Interviewer: A tyrosine sits at the end of an exposed strand in our target, an acyl-CoA thioesterase.

The target sequence is: MAGPDEERTRRRVHVRWRDLDTLGHLNSSVYHEYLEEGRGALVAGLGDDPADPFPWVLAHIELDYRHEVRREHGYVEIVTGVERVGSKSVTTTQRVLLPDGTVAAEGRAIIVAWDGRARGSRPLGERERAVLGGLAAADG

The starting minibinder, 66 residues long, is: HRRRHRVVIHVFIRPDGELDIIVFLRGRRIKPDHPYYIMAAEIARRVADIHWQYPRVEIRMNFYED

In silico complex, binder last:
Amino acid sequence: MAGPDEERTRRRVHVRWRDLDTLGHLNSSVYHEYLEEGRGALVAGLGDDPADPFPWVLAHIELDYRHEVRREHGYVEIVTGVERVGSKSVTTTQRVLLPDGTVAAEGRAIIVAWDGRARGSRPLGERERAVLGGLAAADG
Amino acid sequence: HRRRHRVVIHVFIRPDGELDIIVFLRGRRIKPDHPYYIMAAEIARRVADIHWQYPRVEIRMNFYED
């Protein structure tokens, strides 16, 4: 069953020729760019300051690479969920899915709410907490 | 499927933007000429380009093969 707010939790990314290594497989480093797009979509527009260029930072990511992605797959879906909402941080879950549903990669990332102007961590705002907390409850 | 290899990358981002990285393969530190080190450094660079304000990022990767 799809959770609420699929625009935040699902992102289709088309595999580009330039993303592949010489064996025709998605470059391991490019997975991290795709996952960043998914986390960006998760938290998009929730902050109190739209001019802040760095509202979130990555502190930790663990990723299982389970299956290669090839050009013939065409696209992947990045599925990003919320496992836990802390005072200043969020533990996200992420999967990279092939079009047939096979899990190409999956893992967990901890992101920290950030004040780019003060260059320090900050507590989550009310809207951030409400939206991300709702996503965590829906996955449970 | 069992985990085949774990690669752990510790990325330290200096105030001047320079990176120090330490890479482990299956718990053992590997040298810069190792193929997994080369891959890990590329990943560290991409992550640091996005998250340069935060001084330390830990990246764990598990590679599986059937």

How do they meet?

Designer: The binder's third strand pairs with that target strand, from Ala59 to the tyrosine, Tyr65, while its helix and the following loop lie against the neighbouring surface. Every structure here is a computed model, and every binding outcome is a prediction from such models, not a measurement.

Interviewer: Binder Arg60, in the third strand, lies against target His60 and Glu62. Does swapping Arg60 to Val affect binding?

Designer: It seems to: predicted binding improves greatly, and this becomes the baseline, the design that further swaps build on. Valine keeps the backbone hydrogen bonds to target Ile61 and Leu63 and still touches Glu62, though no longer His60. Its branched side chain favors strands, which may steady the pairing.

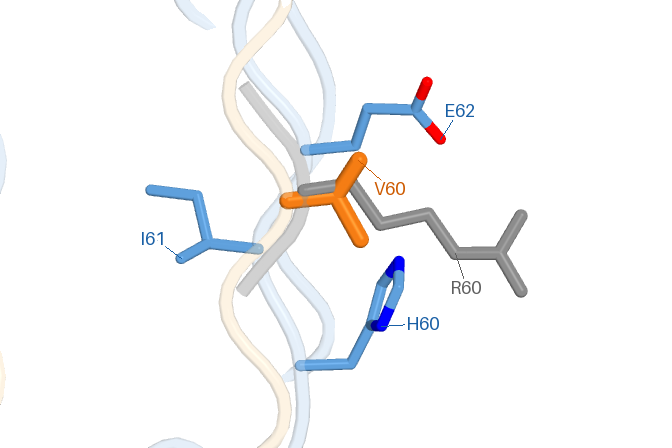
Arg60 to Val, with the old side chain gray, the new one orange, and target His60, Ile61 and Glu62 blue. Each close-up shows one of several predicted models, with close polar atoms joined by dashes; the text goes by what most predictions agree on, which may be fewer bonds.

Interviewer: Next door, binder Met61 rests on target Tyr65. Is Met61 to Glu a gain or a loss?

Designer: A predicted gain, so it joins the baseline. Glutamate stays against target Tyr65 and forms hydrogen bonds to it and His32. It probably satisfies polar groups on those rings that methionine leaves unpartnered.

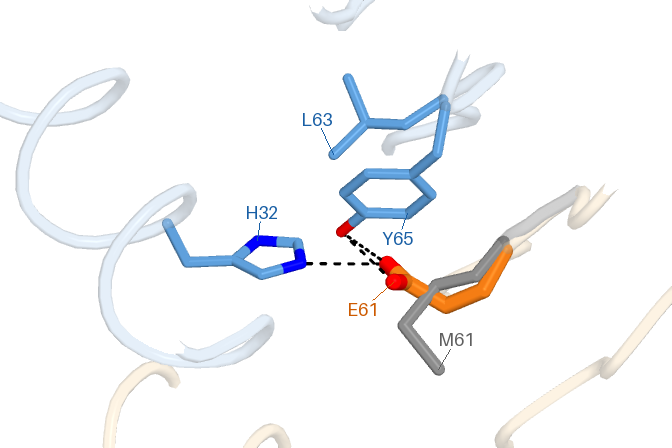
Met61 to Glu, with target His32, Leu63 and Tyr65.

Interviewer: Binder Glu61 now links target His32 and Tyr65. Summarise the consequence of Glu61 to Tyr.

Designer: Sharply reduced binding in the prediction, so glutamate stays. Tyrosine bonds to the same two residues and adds packing against target His32 and Leu63, though two hydrogen bonds to the target backbone disappear elsewhere. Perhaps the ring is too bulky, or the negative charge matters.

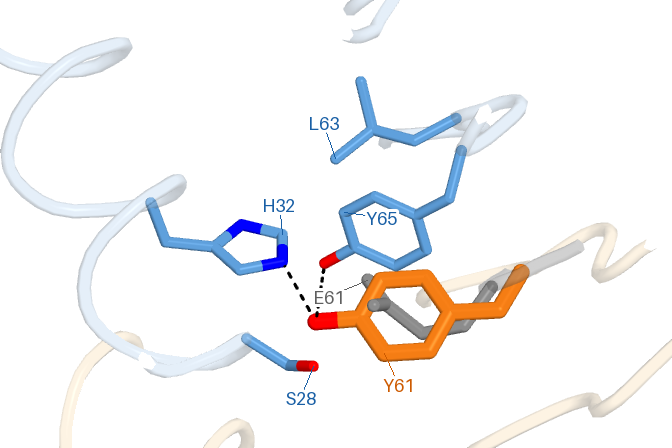
Glu61 to Tyr, with target Ser28, His32, Leu63 and Tyr65.

Interviewer: In the binder's loop, Trp52 leans on target Phe54. Does the Trp52 to Pro variant retain less affinity than the baseline?

Designer: No, its predicted affinity is about the same, and the baseline stands. Proline also reaches target Phe54, suggesting that this contact needs no large aromatic ring.

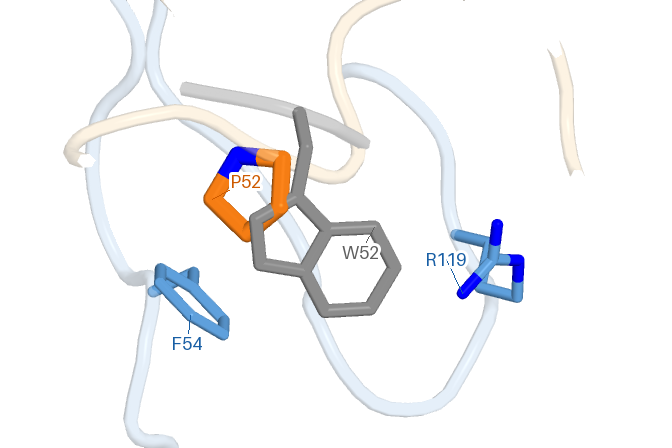
Trp52 to Pro, with target Phe54 and Arg119.

Interviewer: Binder Tyr54, in that loop, touches target Val57, Leu58, Ala59 and Trp114. Binder Arg56, in the third strand, only grazes target Leu58 and Ala59. Does Tyr54 to Ala with Arg56 to Tyr gain or lose affinity?

Designer: It gains predicted affinity, and both swaps enter the baseline. Alanine touches only target Val57, and the new tyrosine is as peripheral as the arginine. The contacts don't explain the gain, and neither swap can be credited alone.

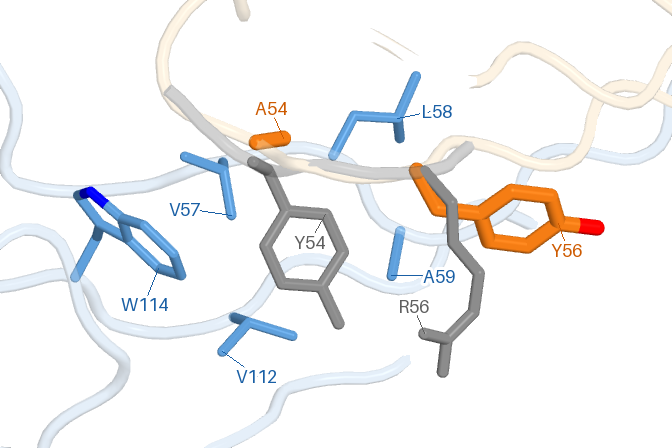
Tyr54 to Ala and Arg56 to Tyr, with target Val57, Leu58, Ala59, Val112 and Trp114.

Interviewer: Binder Arg6, in the first strand, forms a salt bridge with target Glu62, and Ile50, in the binder's helix, meets target Glu36. Does Arg6 to Tyr with Ile50 to Ser affect binding?

Designer: It seems to: modelled binding weakens, and neither is kept. Tyrosine finds no lasting contact. Serine hydrogen-bonds to target Glu36, but binder His51 loses its own bond there, and binder Arg46 loses one to target Ser29. The missing salt bridge is a plausible cause, though either swap could be responsible.

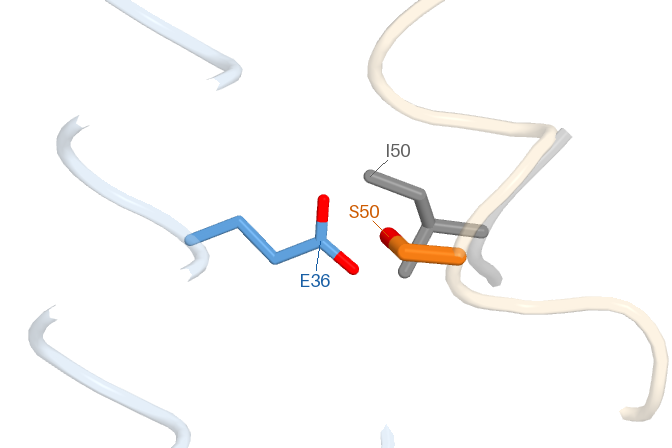
Ile50 to Ser, with target Glu36.

Interviewer: Glu42, in the binder's helix, sits against target Ser29. Is Glu42 to His a gain or a loss?

Designer: Seemingly neither; the prediction is a wash, so glutamate remains. Histidine hardly reaches target Ser29, which suggests that this particular contact contributes little.

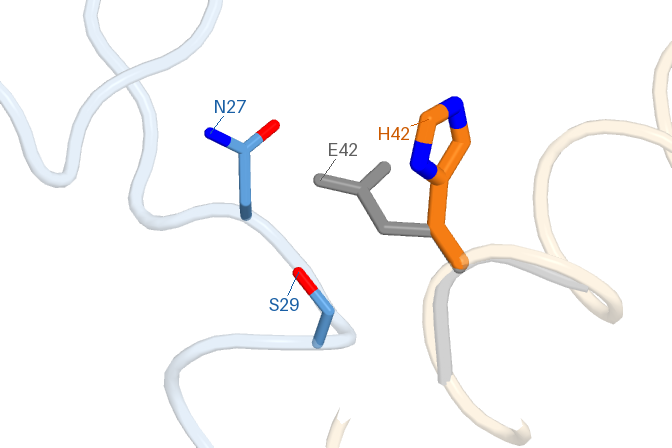
Glu42 to His, with target Asn27 and Ser29.

Interviewer: In the current baseline, binder Trp52 touches target Arg119 as well as Phe54. Summarise the effect of Trp52 to Pro in this setting.

Designer: Essentially unaltered binding, as computed, and tryptophan stays. Proline holds on to target Phe54 and gives up Arg119, while binder Ile50 picks up target Glu33. The tryptophan's extra reach appears dispensable.

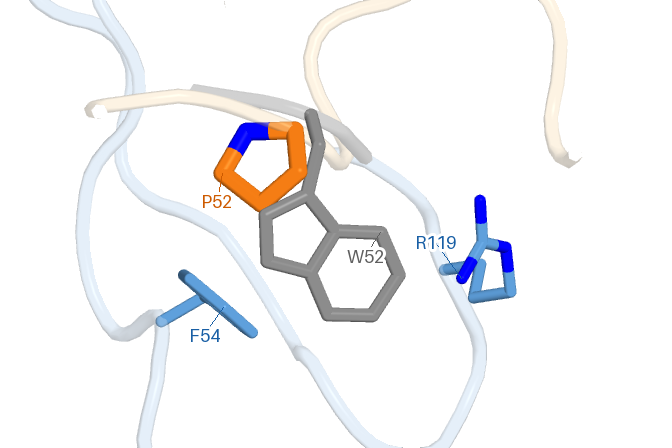
Trp52 to Pro, beside target Phe54 and Arg119.

Interviewer: Binder Tyr64, late in the third strand, lies against target Asp64 and hydrogen-bonds to it. Does Tyr64 to Phe retain less affinity?

Designer: No, it is predicted to retain about the same, leaving the baseline as it is. Phenylalanine lacks the hydroxyl and loses that bond, but its ring still rests on target Asp64. The hydroxyl therefore seems to add little.

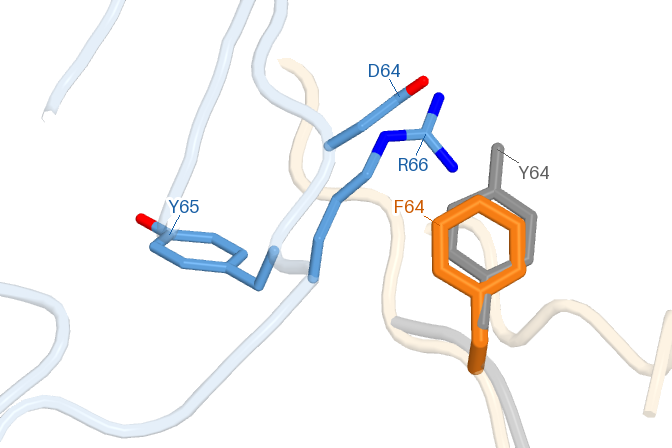
Tyr64 to Phe, with target Asp64, Tyr65 and Arg66.

Interviewer: In the same strand, binder Glu58 pairs with the backbone of target Ala59 and Ile61 and bonds to His60. Does Glu58 to Arg gain or lose affinity?

Designer: Neither; computed affinity is about level, and the swap isn't adopted. Arginine preserves the pairing and also bonds to target His60. Reversing the charge is probably tolerated because so much of this contact runs through the backbone.

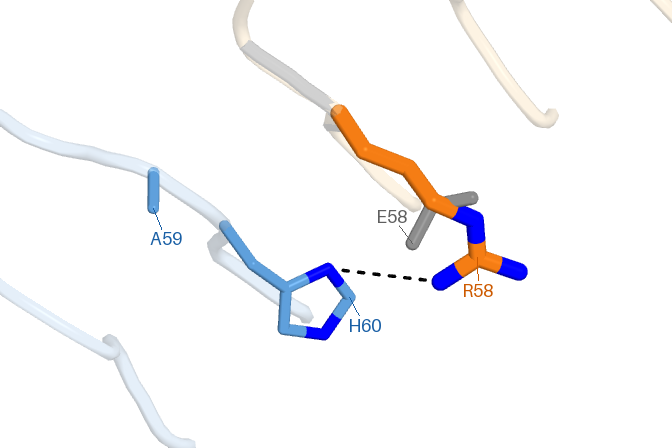
Glu58 to Arg, with target Ala59 and His60.

Interviewer: Binder Ile50 touches target Glu36, and the binder's own Val57, in the third strand, touches target Leu58. Does Ile50 to Val with Val57 to Ile affect binding?

Designer: It doesn't appear to in the prediction, so the baseline holds. Each residue keeps its partner. One side chain loses a carbon and the other gains one, but both remain branched and nonpolar, which likely suffices.

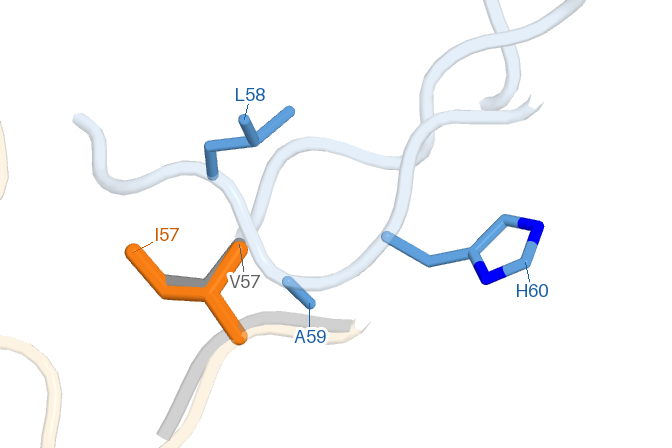
Binder Val57 to Ile, with target Leu58, Ala59 and His60.

Interviewer: Phe63, in the binder's third strand, lies on target Tyr65. Is Phe63 to Asn, together with Ile50 to Val beside target Glu36, a gain or a loss?

Designer: A predicted loss, and the pair is set aside. Valine still meets target Glu36, but asparagine scarcely reaches Tyr65. Binder Arg46 also loses its bond to target Ser29, and binder Gln53 its packing on target Gly116. I suspect the lost contact between the two aromatic rings.

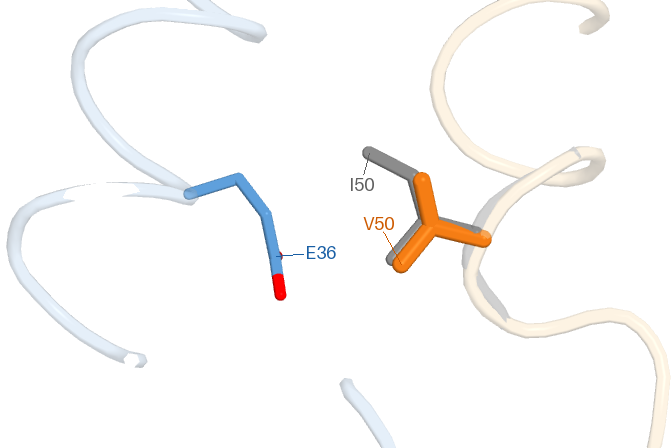
Ile50 to Val, with target Glu36.

Interviewer: Summarise the consequence of binder Ile50 to Val alone, at that same contact with target Glu36.

Designer: Predicted binding is practically unaltered, and isoleucine stays. Valine maintains the contact. Since this swap is tolerated by itself, Phe63 to Asn is the likely cause of the previous loss: a small polar amide covers target Tyr65 poorly compared with a phenyl ring.

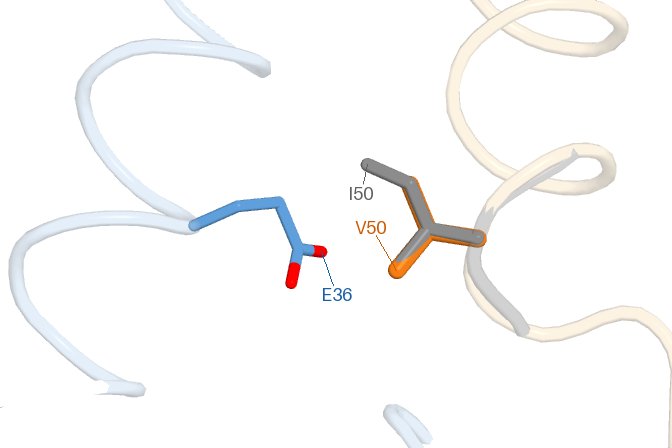
Ile50 to Val, beside target Glu36.

Interviewer: Ile43, in the binder's helix, nestles against target Ser28, Ser29 and His32. Does Ile43 to Asn retain less affinity?

Designer: No, expected affinity is about the same, and the baseline is unchanged. Asparagine touches all three and adds hydrogen bonds to target Ser28 and the backbone of Ser29. Those bonds may only repay the cost of taking an amide out of water.

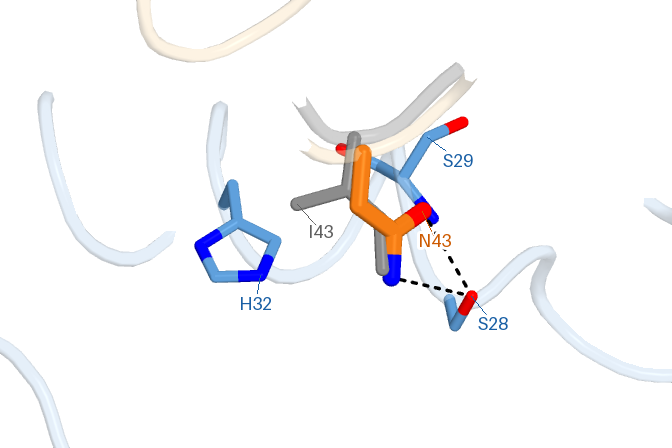
Ile43 to Asn, with target Ser28, Ser29 and His32.

Interviewer: Binder His51, in the loop, touches target Val57 and hydrogen-bonds to Glu36 and the backbone of Leu58. Does His51 to Asn gain or lose affinity?

Designer: Neither, by the prediction, so histidine remains. Asparagine lets go of target Glu36 and Val57 but keeps the bond to the Leu58 backbone, which may be the more useful part of this position's job.

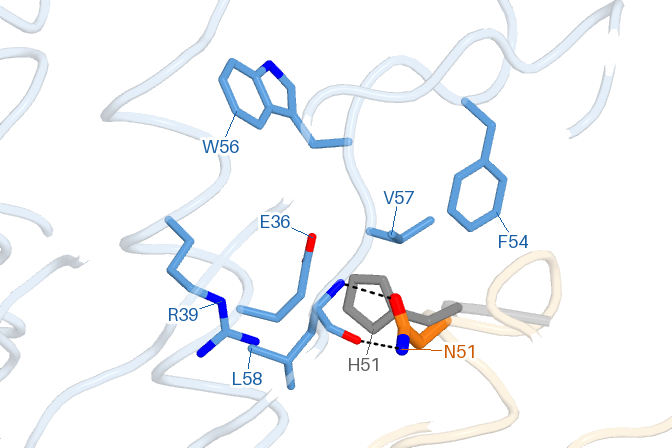
His51 to Asn, with target Glu36, Arg39, Phe54, Trp56, Val57 and Leu58.

Interviewer: Binder Ala54 touches target Val57, while binder Tyr64 rests on and bonds to target Asp64. Does Ala54 to Lys with Tyr64 to Ser affect binding?

Designer: It seems to: predicted binding weakens, so neither is carried forward. Lysine touches target Val57 and Ala59, while serine leaves target Asp64 and only brushes Tyr65. Given that phenylalanine is tolerated at binder position 64, losing the ring may be the trouble, but a long, charged residue at 54 could equally be.

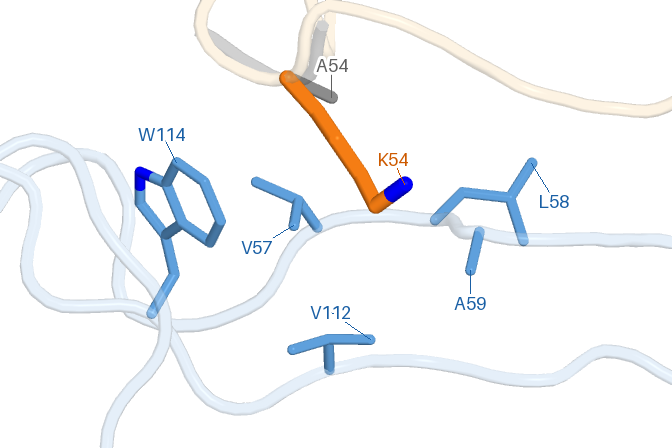
Ala54 to Lys, with target Val57, Leu58, Ala59, Val112 and Trp114.

Interviewer: Which design comes out best overall?

Designer: The one carrying Arg60 to Val, Met61 to Glu, Tyr54 to Ala and Arg56 to Tyr. Its predicted binding is far better than the start's, and its interface is modelled with confidence.

Its sequence is: HRRRHRVVIHVFIRPDGELDIIVFLRGRRIKPDHPYYIMAAEIARRVADIHWQAPYVEIVENFYED

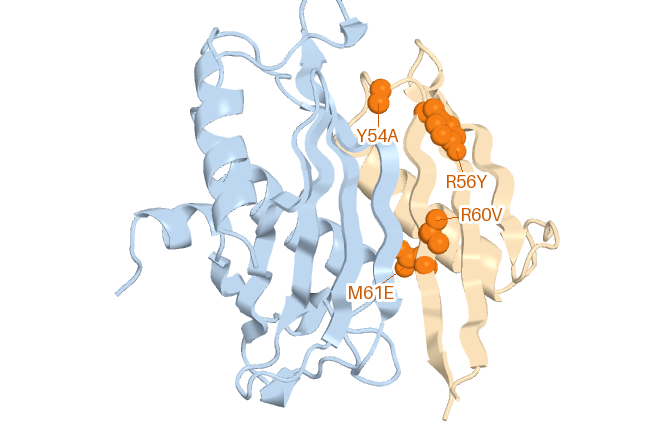
The whole final complex, with the target pale blue, the binder pale orange, and side chains that differ from the start as orange spheres.

Interviewer: What does this target want from a binder?

Designer: The predictions favor a binder strand that pairs, through positions 58, 60 and 62, with the target backbone from Ala59 to Tyr65. Along it, they favor a compact, strand-forming valine at 60, a glutamate at 61 to link target His32 and Tyr65, and probably an aromatic ring at 63 against that tyrosine. Binder Ala54 and Tyr56 are favored as a pair. Binder Arg6, opposite target Glu62, and a ring at binder position 64 seem worth keeping, though that evidence comes from double swaps.

Binder Arg46 forms a salt bridge with target Glu33, binder Gln53 bonds to target Trp114, and binder Asn62 to target Glu62 and Asp64, but no variant tests them. Binder positions 42, 43, 50, 51, 52, 57 and 58 each accept at least one alternative.

The predictions disfavor arginine at binder position 60, tyrosine at 61 and, less certainly, small polar residues at 63 or 64. They also caution against adding contacts for their own sake, since a side chain that touches more of this target can leave predicted binding level or much weaker.